Designing a minibinder for a chelicerate adipose-secreted signaling protein

This site on the adipose-secreted signaling protein from Chelicerata mixes phenylalanines with lysines, arginines and stretches of loop. A binder has to cover the oily rings without stranding the charges and backbone groups beside them, which would otherwise be satisfied by water.

The target sequence is: MEVDSGTSVHKVHFQETLDTFGHDSGIVVQPLNDVVINVHLGFVQVNHRYEVRFQFDSPAHLGSLSVRTQDPPNLNLRVLELKPVISTGPRYEVVLEFLAYKEKLLREQLLLQSCNNPLLTLTLVLNARVLGKGKGTPFLKTGIHCIGIEMEEESESDWQGFD

The starting minibinder, 77 residues long, is: QSMLDILEDVDEIEDLDLEYGKPERIGGILYHAFIFKYRMKSGERRILRQLVPDSMKIEANALAQRIMFAWDELQQQ

The two are predicted to dock like this:
Amino acid sequence: MEVDSGTSVHKVHFQETLDTFGHDSGIVVQPLNDVVINVHLGFVQVNHRYEVRFQFDSPAHLGSLSVRTQDPPNLNLRVLELKPVISTGPRYEVVLEFLAYKEKLLREQLLLQSCNNPLLTLTLVLNARVLGKGKGTPFLKTGIHCIGIEMEEESESDWQGFD
Amino acid sequence: QSMLDILEDVDEIEDLDLEYGKPERIGGILYHAFIFKYRMKSGERRILRQLVPDSMKIEANALAQRIMFAWDELQQQ
Repeated sequence: MEVDSGTSVHKVHFQETLDTFGHDSGIVVQPLNDVVINVHLGFVQVNHRYEVRFQFDSPAHLGSLSVRTQDPPNLNLRVLELKPVISTGPRYEVVLEFLAYKEKLLREQLLLQSCNNPLLTLTLVLNARVLGKGKGTPFLKTGIHCIGIEMEEESESDWQGFD
Repeated sequence: QSMLDILEDVDEIEDLDLEYGKPERIGGILYHAFIFKYRMKSGERRILRQLVPDSMKIEANALAQRIMFAWDELQQQ
């Protein structure tokens, strides 16, 4: 048996876990108030680029939503698609391109606005826990898949390739 | 100690980190390894290696996520 002394490697009491997390293999979307939605992407890997798809409910006072333009653009987070799921409901689907550029907790903000009143905004706060090199491959939440791995540029040697 | 114990004691932990170990096949069943490395505020260093059958991987991963985000939130205060 490879079980360490003083630790339980055989099981976790999953019944209590199921009451809290048992059905949640998807991206967790938590409205905090009328202007902020907290979004949990779970575990991802450093320097991996992901396509992220999830749905959320727009607060009623905003009406139709659009992406607020950022200046300068965020190279680590790009909206690929933002659309209502059905024309009469407040539910939107969003598709993002997301680069996990640093280890540990990574928070990115996506700013949306009302099409009819640009002063009314909605912020999606995207949270991910980023595993560093050598920490293994996490299970991605439903709606997330890797679309590429970005190599960090080492000093100057890799650019030279021939160096 | 179990992953639930880590969650219950998260406010007494410093330097918490999670690794995914190599999957192991034991008796025809695939197991996933969740490895938590941490230090208690008392100074004691601990390692928990939790083997979870493939049939329970989603639930175990959700618990691991809850642990890490609870700890992350305490660090953000």

All structures and outcomes here are computed predictions, and none has been tested experimentally.

At the start, the binder's first strand lies along target K135 to F139 and reaches target F43, while its second helix spans a surface from target F21 to R129. Each mutant is made from the best design so far, the incumbent, and compared with it.

The first mutant combines E8A and E59Q and is predicted to boost binding greatly. Binder position 8, in the first helix, has no steady target contact before or after. In the second helix, E59 only grazes target L18, whereas Q59 rests against target L18 and H23 and hydrogen bonds to the histidine. The pose shifts, bringing binder L4 and L7 onto target F21. Neither change can be credited alone, and both are carried forward.

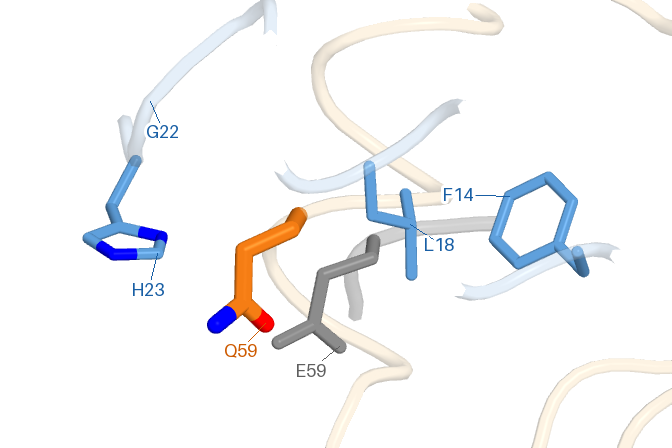
E59Q is shown with target F14, L18, G22 and H23, with the old side chain gray, the new one orange and target residues blue. The close-ups each come from a single predicted structure, whose polar contacts are dashed; the discussion ignores those that don't recur across predictions.

Q65E, in the second helix, is predicted to boost binding. Both side chains lie against target F43, but a hydrogen bond to target K141 becomes a salt bridge. Pairing charges with almost no change in size is the likely benefit, although the pose also moves. E65 joins the incumbent.

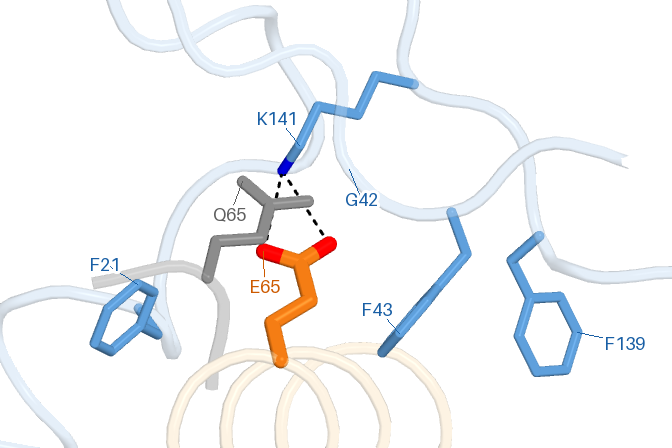
Q65E is shown with target F21, G42, F43, F139 and K141.

With N61Y, predicted binding diminishes sharply. This second-helix asparagine touches target F139; tyrosine adds contact with P138 and a hydrogen bond to the F139 backbone. However, the binder shifts and its Y20 loses contact with target G136, T137 and F139, suggesting that the new ring competes for the same loop. N61 stays.

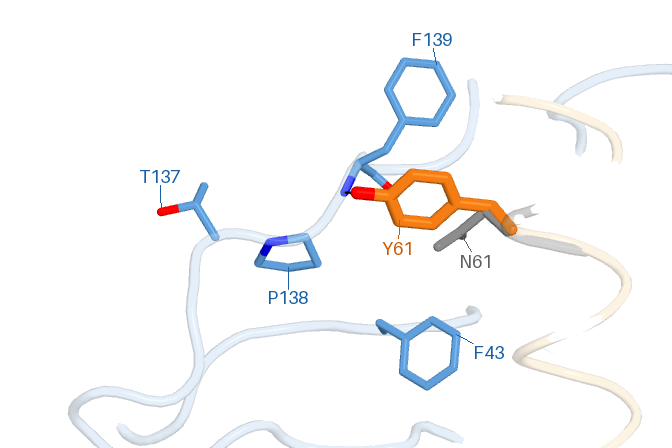
N61Y appears with target F43, T137, P138 and F139, the old binder overlaid on the new pose.

H32Y together with E65Q is predicted to diminish binding greatly. Either ring at position 32, in the binder's third strand, meets target F139, while Q65 reduces the salt bridge with target K141 to a hydrogen bond. The lost charge pair probably explains part of the drop, though the tyrosine and the altered pose may contribute. Neither change is kept.

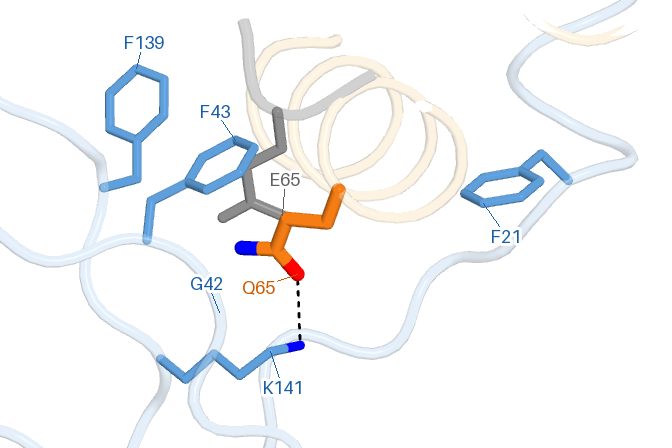
E65Q is drawn with target F21, G42, F43, F139 and K141.

Combining Q59E and A62N gives a predicted boost in binding. Binder A62 simply touches target F21; asparagine keeps that contact and hydrogen bonds to the backbone of target F21, G22 and D24. A short amide plausibly suits the backbone exposed where the target helix gives way to a loop. Binder Q59, by now only skimming target G22, becomes a glutamate that contacts L18, G22 and H23 and hydrogen bonds to H23, despite the like charge of target D19 nearby. Both changes enter the incumbent, their shares unresolved.

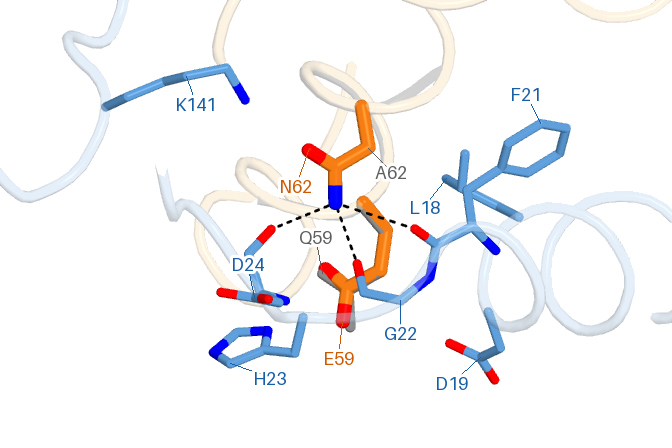
Q59E and A62N appear with target L18, D19, F21, G22, H23, D24 and K141, the old binder overlaid on the new pose.

The mutant carrying Q50F and D72L is predicted to diminish binding substantially. Q50, in the binder's fourth strand, touches target F14, but phenylalanine finds no steady partner. Late in the second helix, L72 contacts target L105 and R129 but cannot form the aspartate's salt bridge to R129. Either loss could matter, and the incumbent stands.

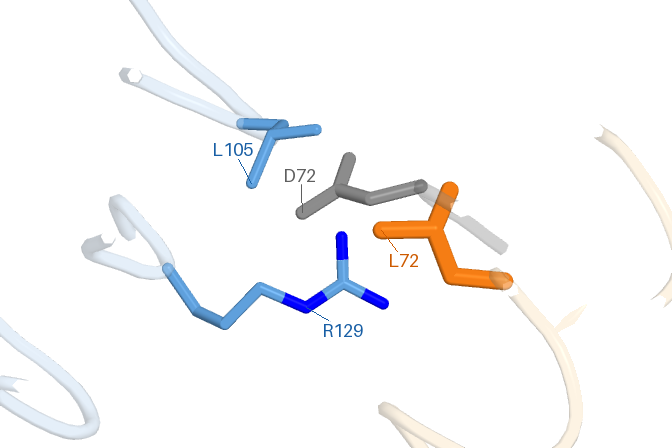
D72L is shown with target L105 and R129.

L63P greatly diminishes predicted binding. The leucine nestles against target L18 and F21, and proline holds neither. Proline also lacks the backbone hydrogen bond donor that a helix needs, so it may distort the second helix. The pose moves, and binder S2 and L4 lose contacts too.

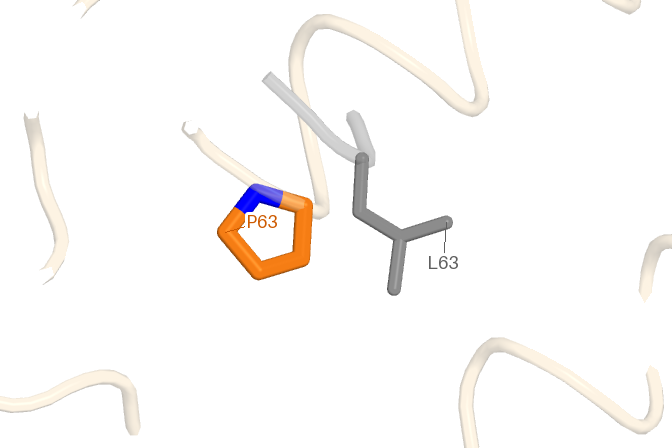
L63P appears with the old binder overlaid on the new pose and no target residue near enough to draw.

S2I and L4H, near the binder's amino terminus, are predicted to diminish binding. S2 touches target F14, whereas isoleucine only brushes V12. L4 spans target F14, T17 and F21, but the more polar histidine retains just F21 in a shifted pose. Poorer coverage of this largely hydrophobic helix face is a reasonable explanation, and the pair is set aside.

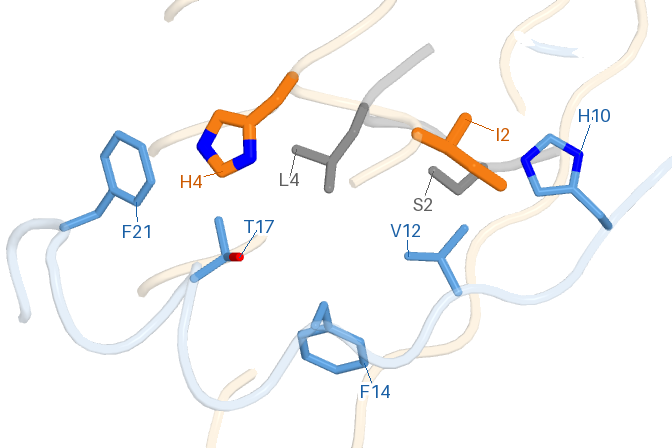
L4H and S2I are drawn with target H10, V12, F14, T17 and F21.

E59V with Q76E leaves predicted binding about level. Valine contacts target L18, F21 and H23, giving up the hydrogen bond to H23 but removing the like charge beside target D19. Binder N62 also loses its hold on target F21. At the end of the second helix, E76 turns a marginal contact into a salt bridge with target R107. Gains and losses may cancel, and the incumbent remains.

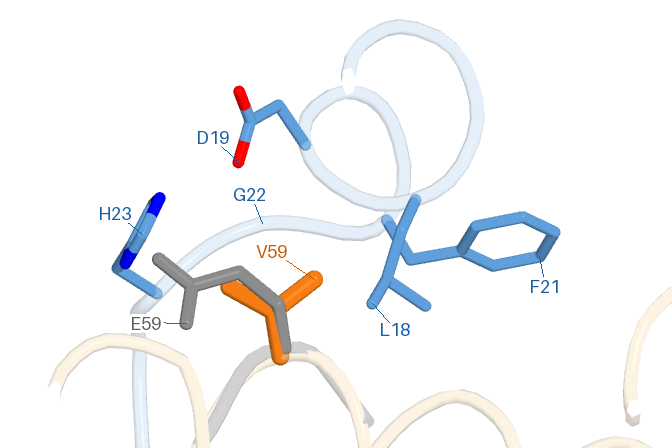
E59V is shown with target L18, D19, F21, G22 and H23.

Making L18M and E65R in the binder is predicted to diminish binding severely. Methionine in the first strand preserves the leucine's contact with target F43. Arginine gains a hydrogen bond to the target F139 backbone, but places a positive charge beside target K141, where glutamate formed a salt bridge. That reversal is the likelier cause, though it is not isolated here.

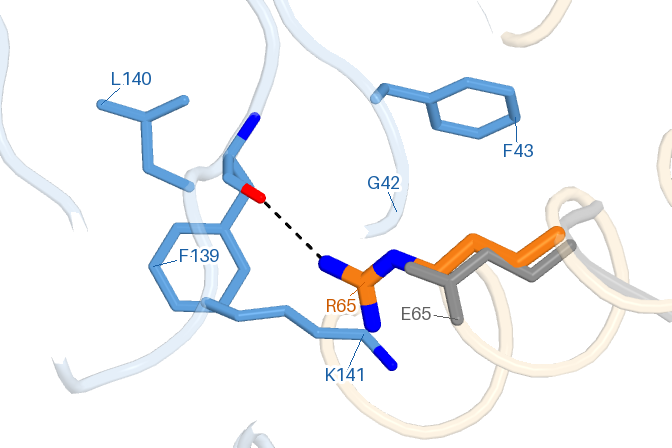
E65R is drawn with target G42, F43, F139, L140 and K141.

F69Q makes little difference to predicted binding. The phenylalanine, in the second helix, leans on target H40, which glutamine hardly reaches. That ring contact appears to contribute little, and the incumbent keeps F69.

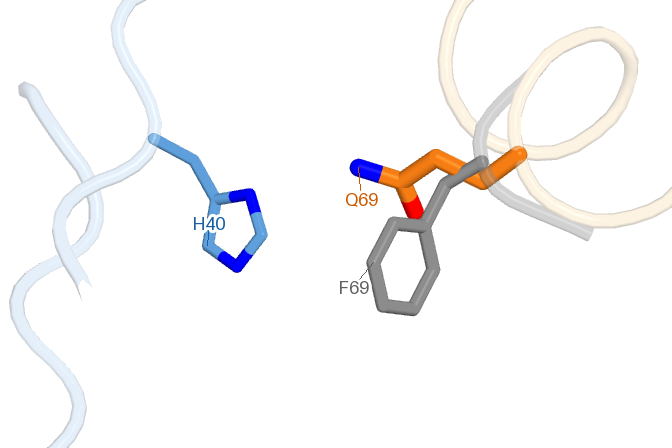
F69Q is shown with target H40.

After Q76H, predicted binding is essentially unchanged. Both side chains sit at the fringe of target L105 and R107, so there is probably little to lose. Binder L7 slips off target F21 without evident cost, and the change is not adopted.

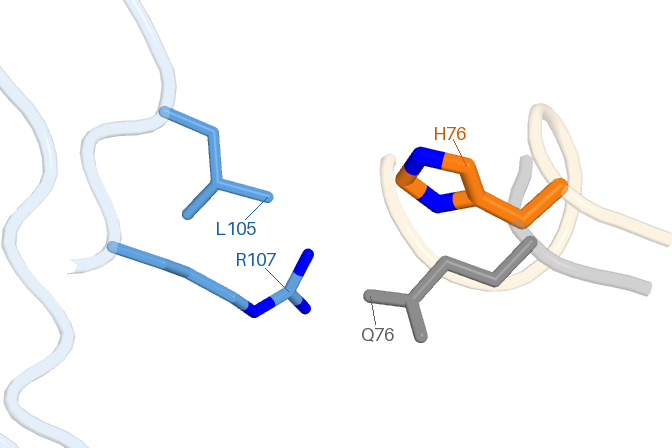
Q76H is shown with target L105 and R107.

The binder change L18R is predicted to diminish binding drastically. Leucine lies against target F43, but the mutant cannot be placed reliably on the target, so its contacts are unknown. A charged group is presumably ill suited to covering that ring, and leucine stays.

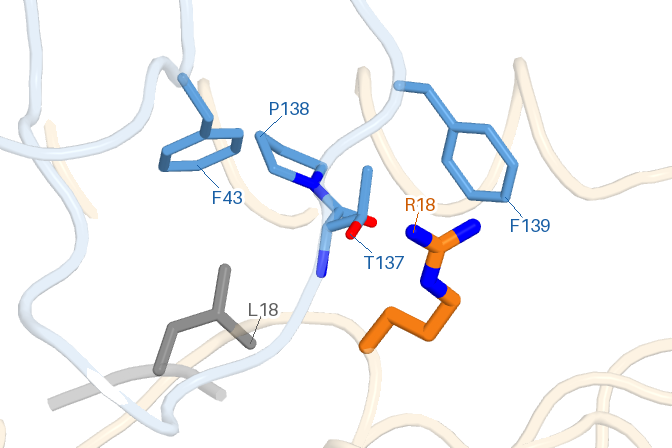
L18R appears with target F43, T137, P138 and F139, the mutant overlaid on the incumbent's pose.

E65F diminishes predicted binding. Phenylalanine keeps the contact with target F43 and spreads onto H40, G42 and R129 as the pose shifts, but the salt bridge to target K141 is gone. Broader contact apparently does not repay the lost charge pair.

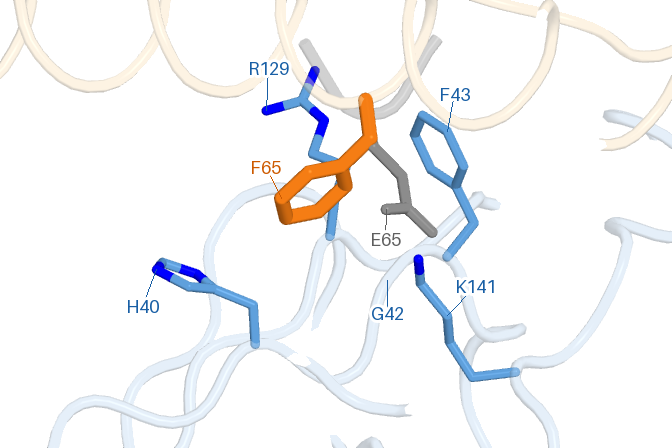
E65F is drawn with target H40, G42, F43, R129 and K141.

Together, E59K and N62A are predicted to diminish binding greatly. Lysine forms a salt bridge with target D19 but loses the hydrogen bond to H23. Alanine surrenders the backbone hydrogen bonds to target F21, G22 and D24 and only just reaches G22. This fits an important role for binder N62, although the lysine may share the blame. Both changes are dropped.

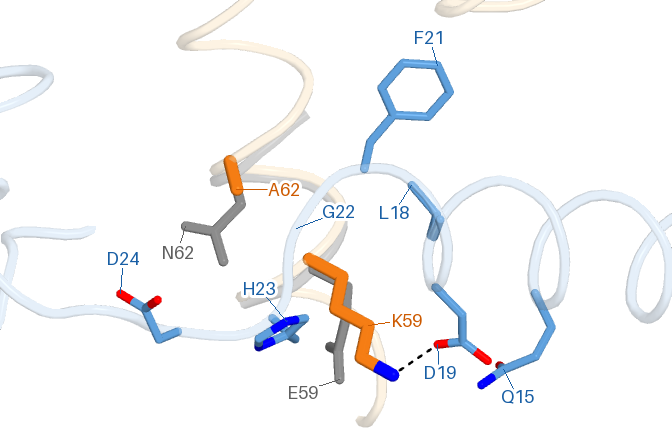
E59K and N62A are shown with target Q15, L18, D19, F21, G22, H23 and D24.

With L7Y and M68L, predicted binding holds roughly steady. Tyrosine in the first helix takes over the contact with target F21, while leucine in the second keeps target F43 and adds R129. Both rings remain covered, which may explain the tolerance. The incumbent is retained.

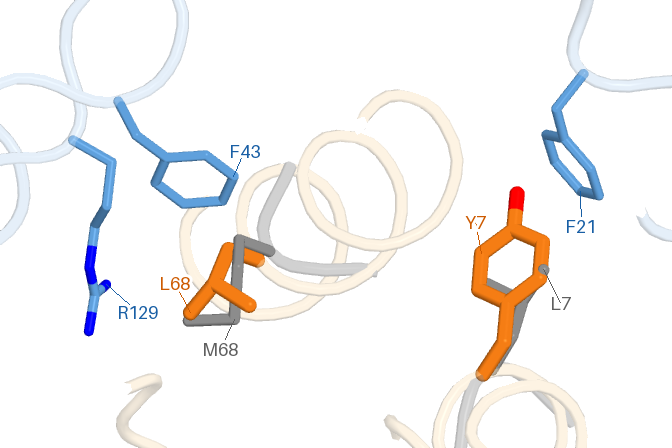
M68L and L7Y are drawn with target F21, F43 and R129.

S55L has no appreciable effect on predicted binding. Serine and leucine alike only skim target H23 from a binder loop, so the larger side chain seems to find nothing to bury. S55 stays.

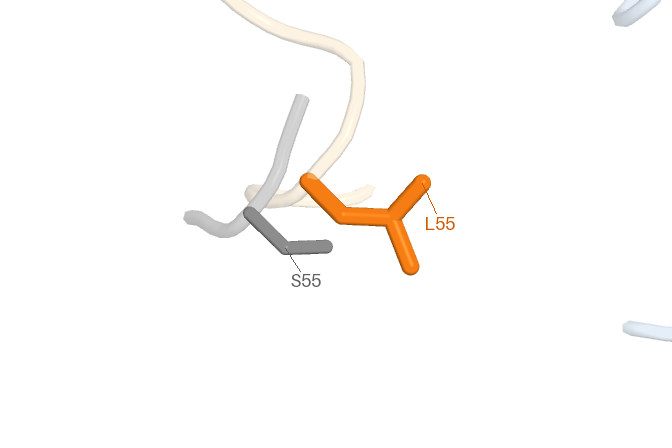
S55L is shown with no target residue close enough to draw.

Pairing L4F with E65F is predicted to diminish binding. In a shifted pose, binder F4 keeps target F14 but lets go of T17 and F21. Binder F65 contacts target G42, F43 and R129, again without the salt bridge to K141. Since E65F alone is also unfavorable, the effect of L4F is uncertain.

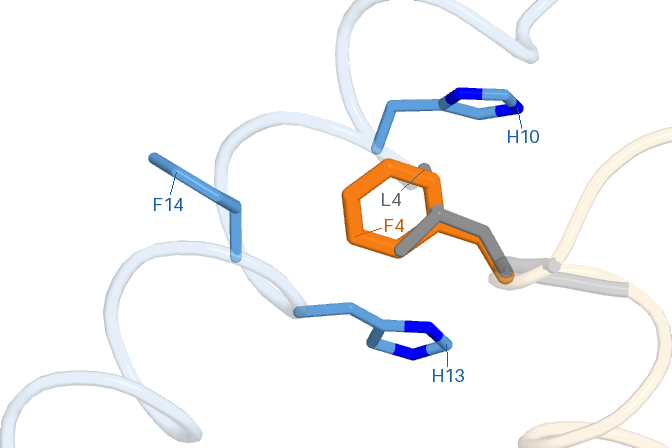
L4F appears with target H10, H13 and F14, the old binder overlaid on the new pose.

The best design overall carries E8A, A62N and Q65E, with position 59 back at its original glutamate. It is predicted to bind far better than the start, and its interface is modelled with confidence.

Its sequence is: QSMLDILADVDEIEDLDLEYGKPERIGGILYHAFIFKYRMKSGERRILRQLVPDSMKIEANNLAERIMFAWDELQQQ

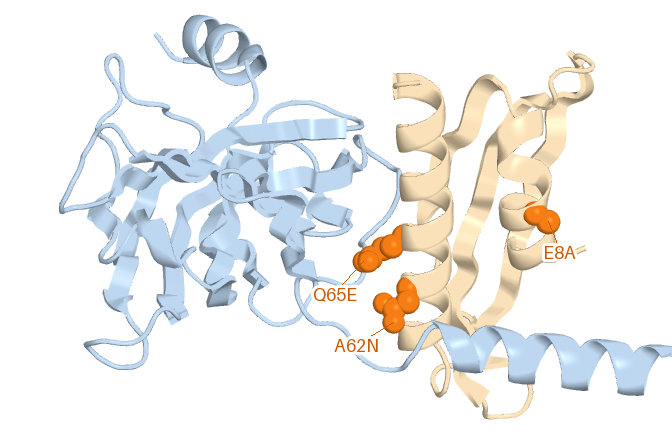
The whole final complex shows the target in pale blue and the binder in pale orange, with side chains that differ from the start as orange spheres.

The predictions favor a binder that covers the target's phenylalanines and supplies polar partners beside them. Binder leucines 4 and 63 cover the helix bearing target F14, L18 and F21, binder L18 covers target F43, and binder Y20 follows the loop from target K135 to F139, with a compact N61 alongside. The clearest polar preference is glutamate at binder position 65, opposite target K141. Asparagine at 62 for the loop backbone and aspartate at 72 for target R129 also look valuable, though that evidence comes from paired changes.

Binder positions 7, 55, 68, 69 and 76 appear to tolerate the replacements tried, and position 59 shows no clear preference. The predictions argue against arginine at binder position 18, a bulky ring at 61, proline at 63, and giving up the negative charge at 65, even for a side chain that touches more of the target.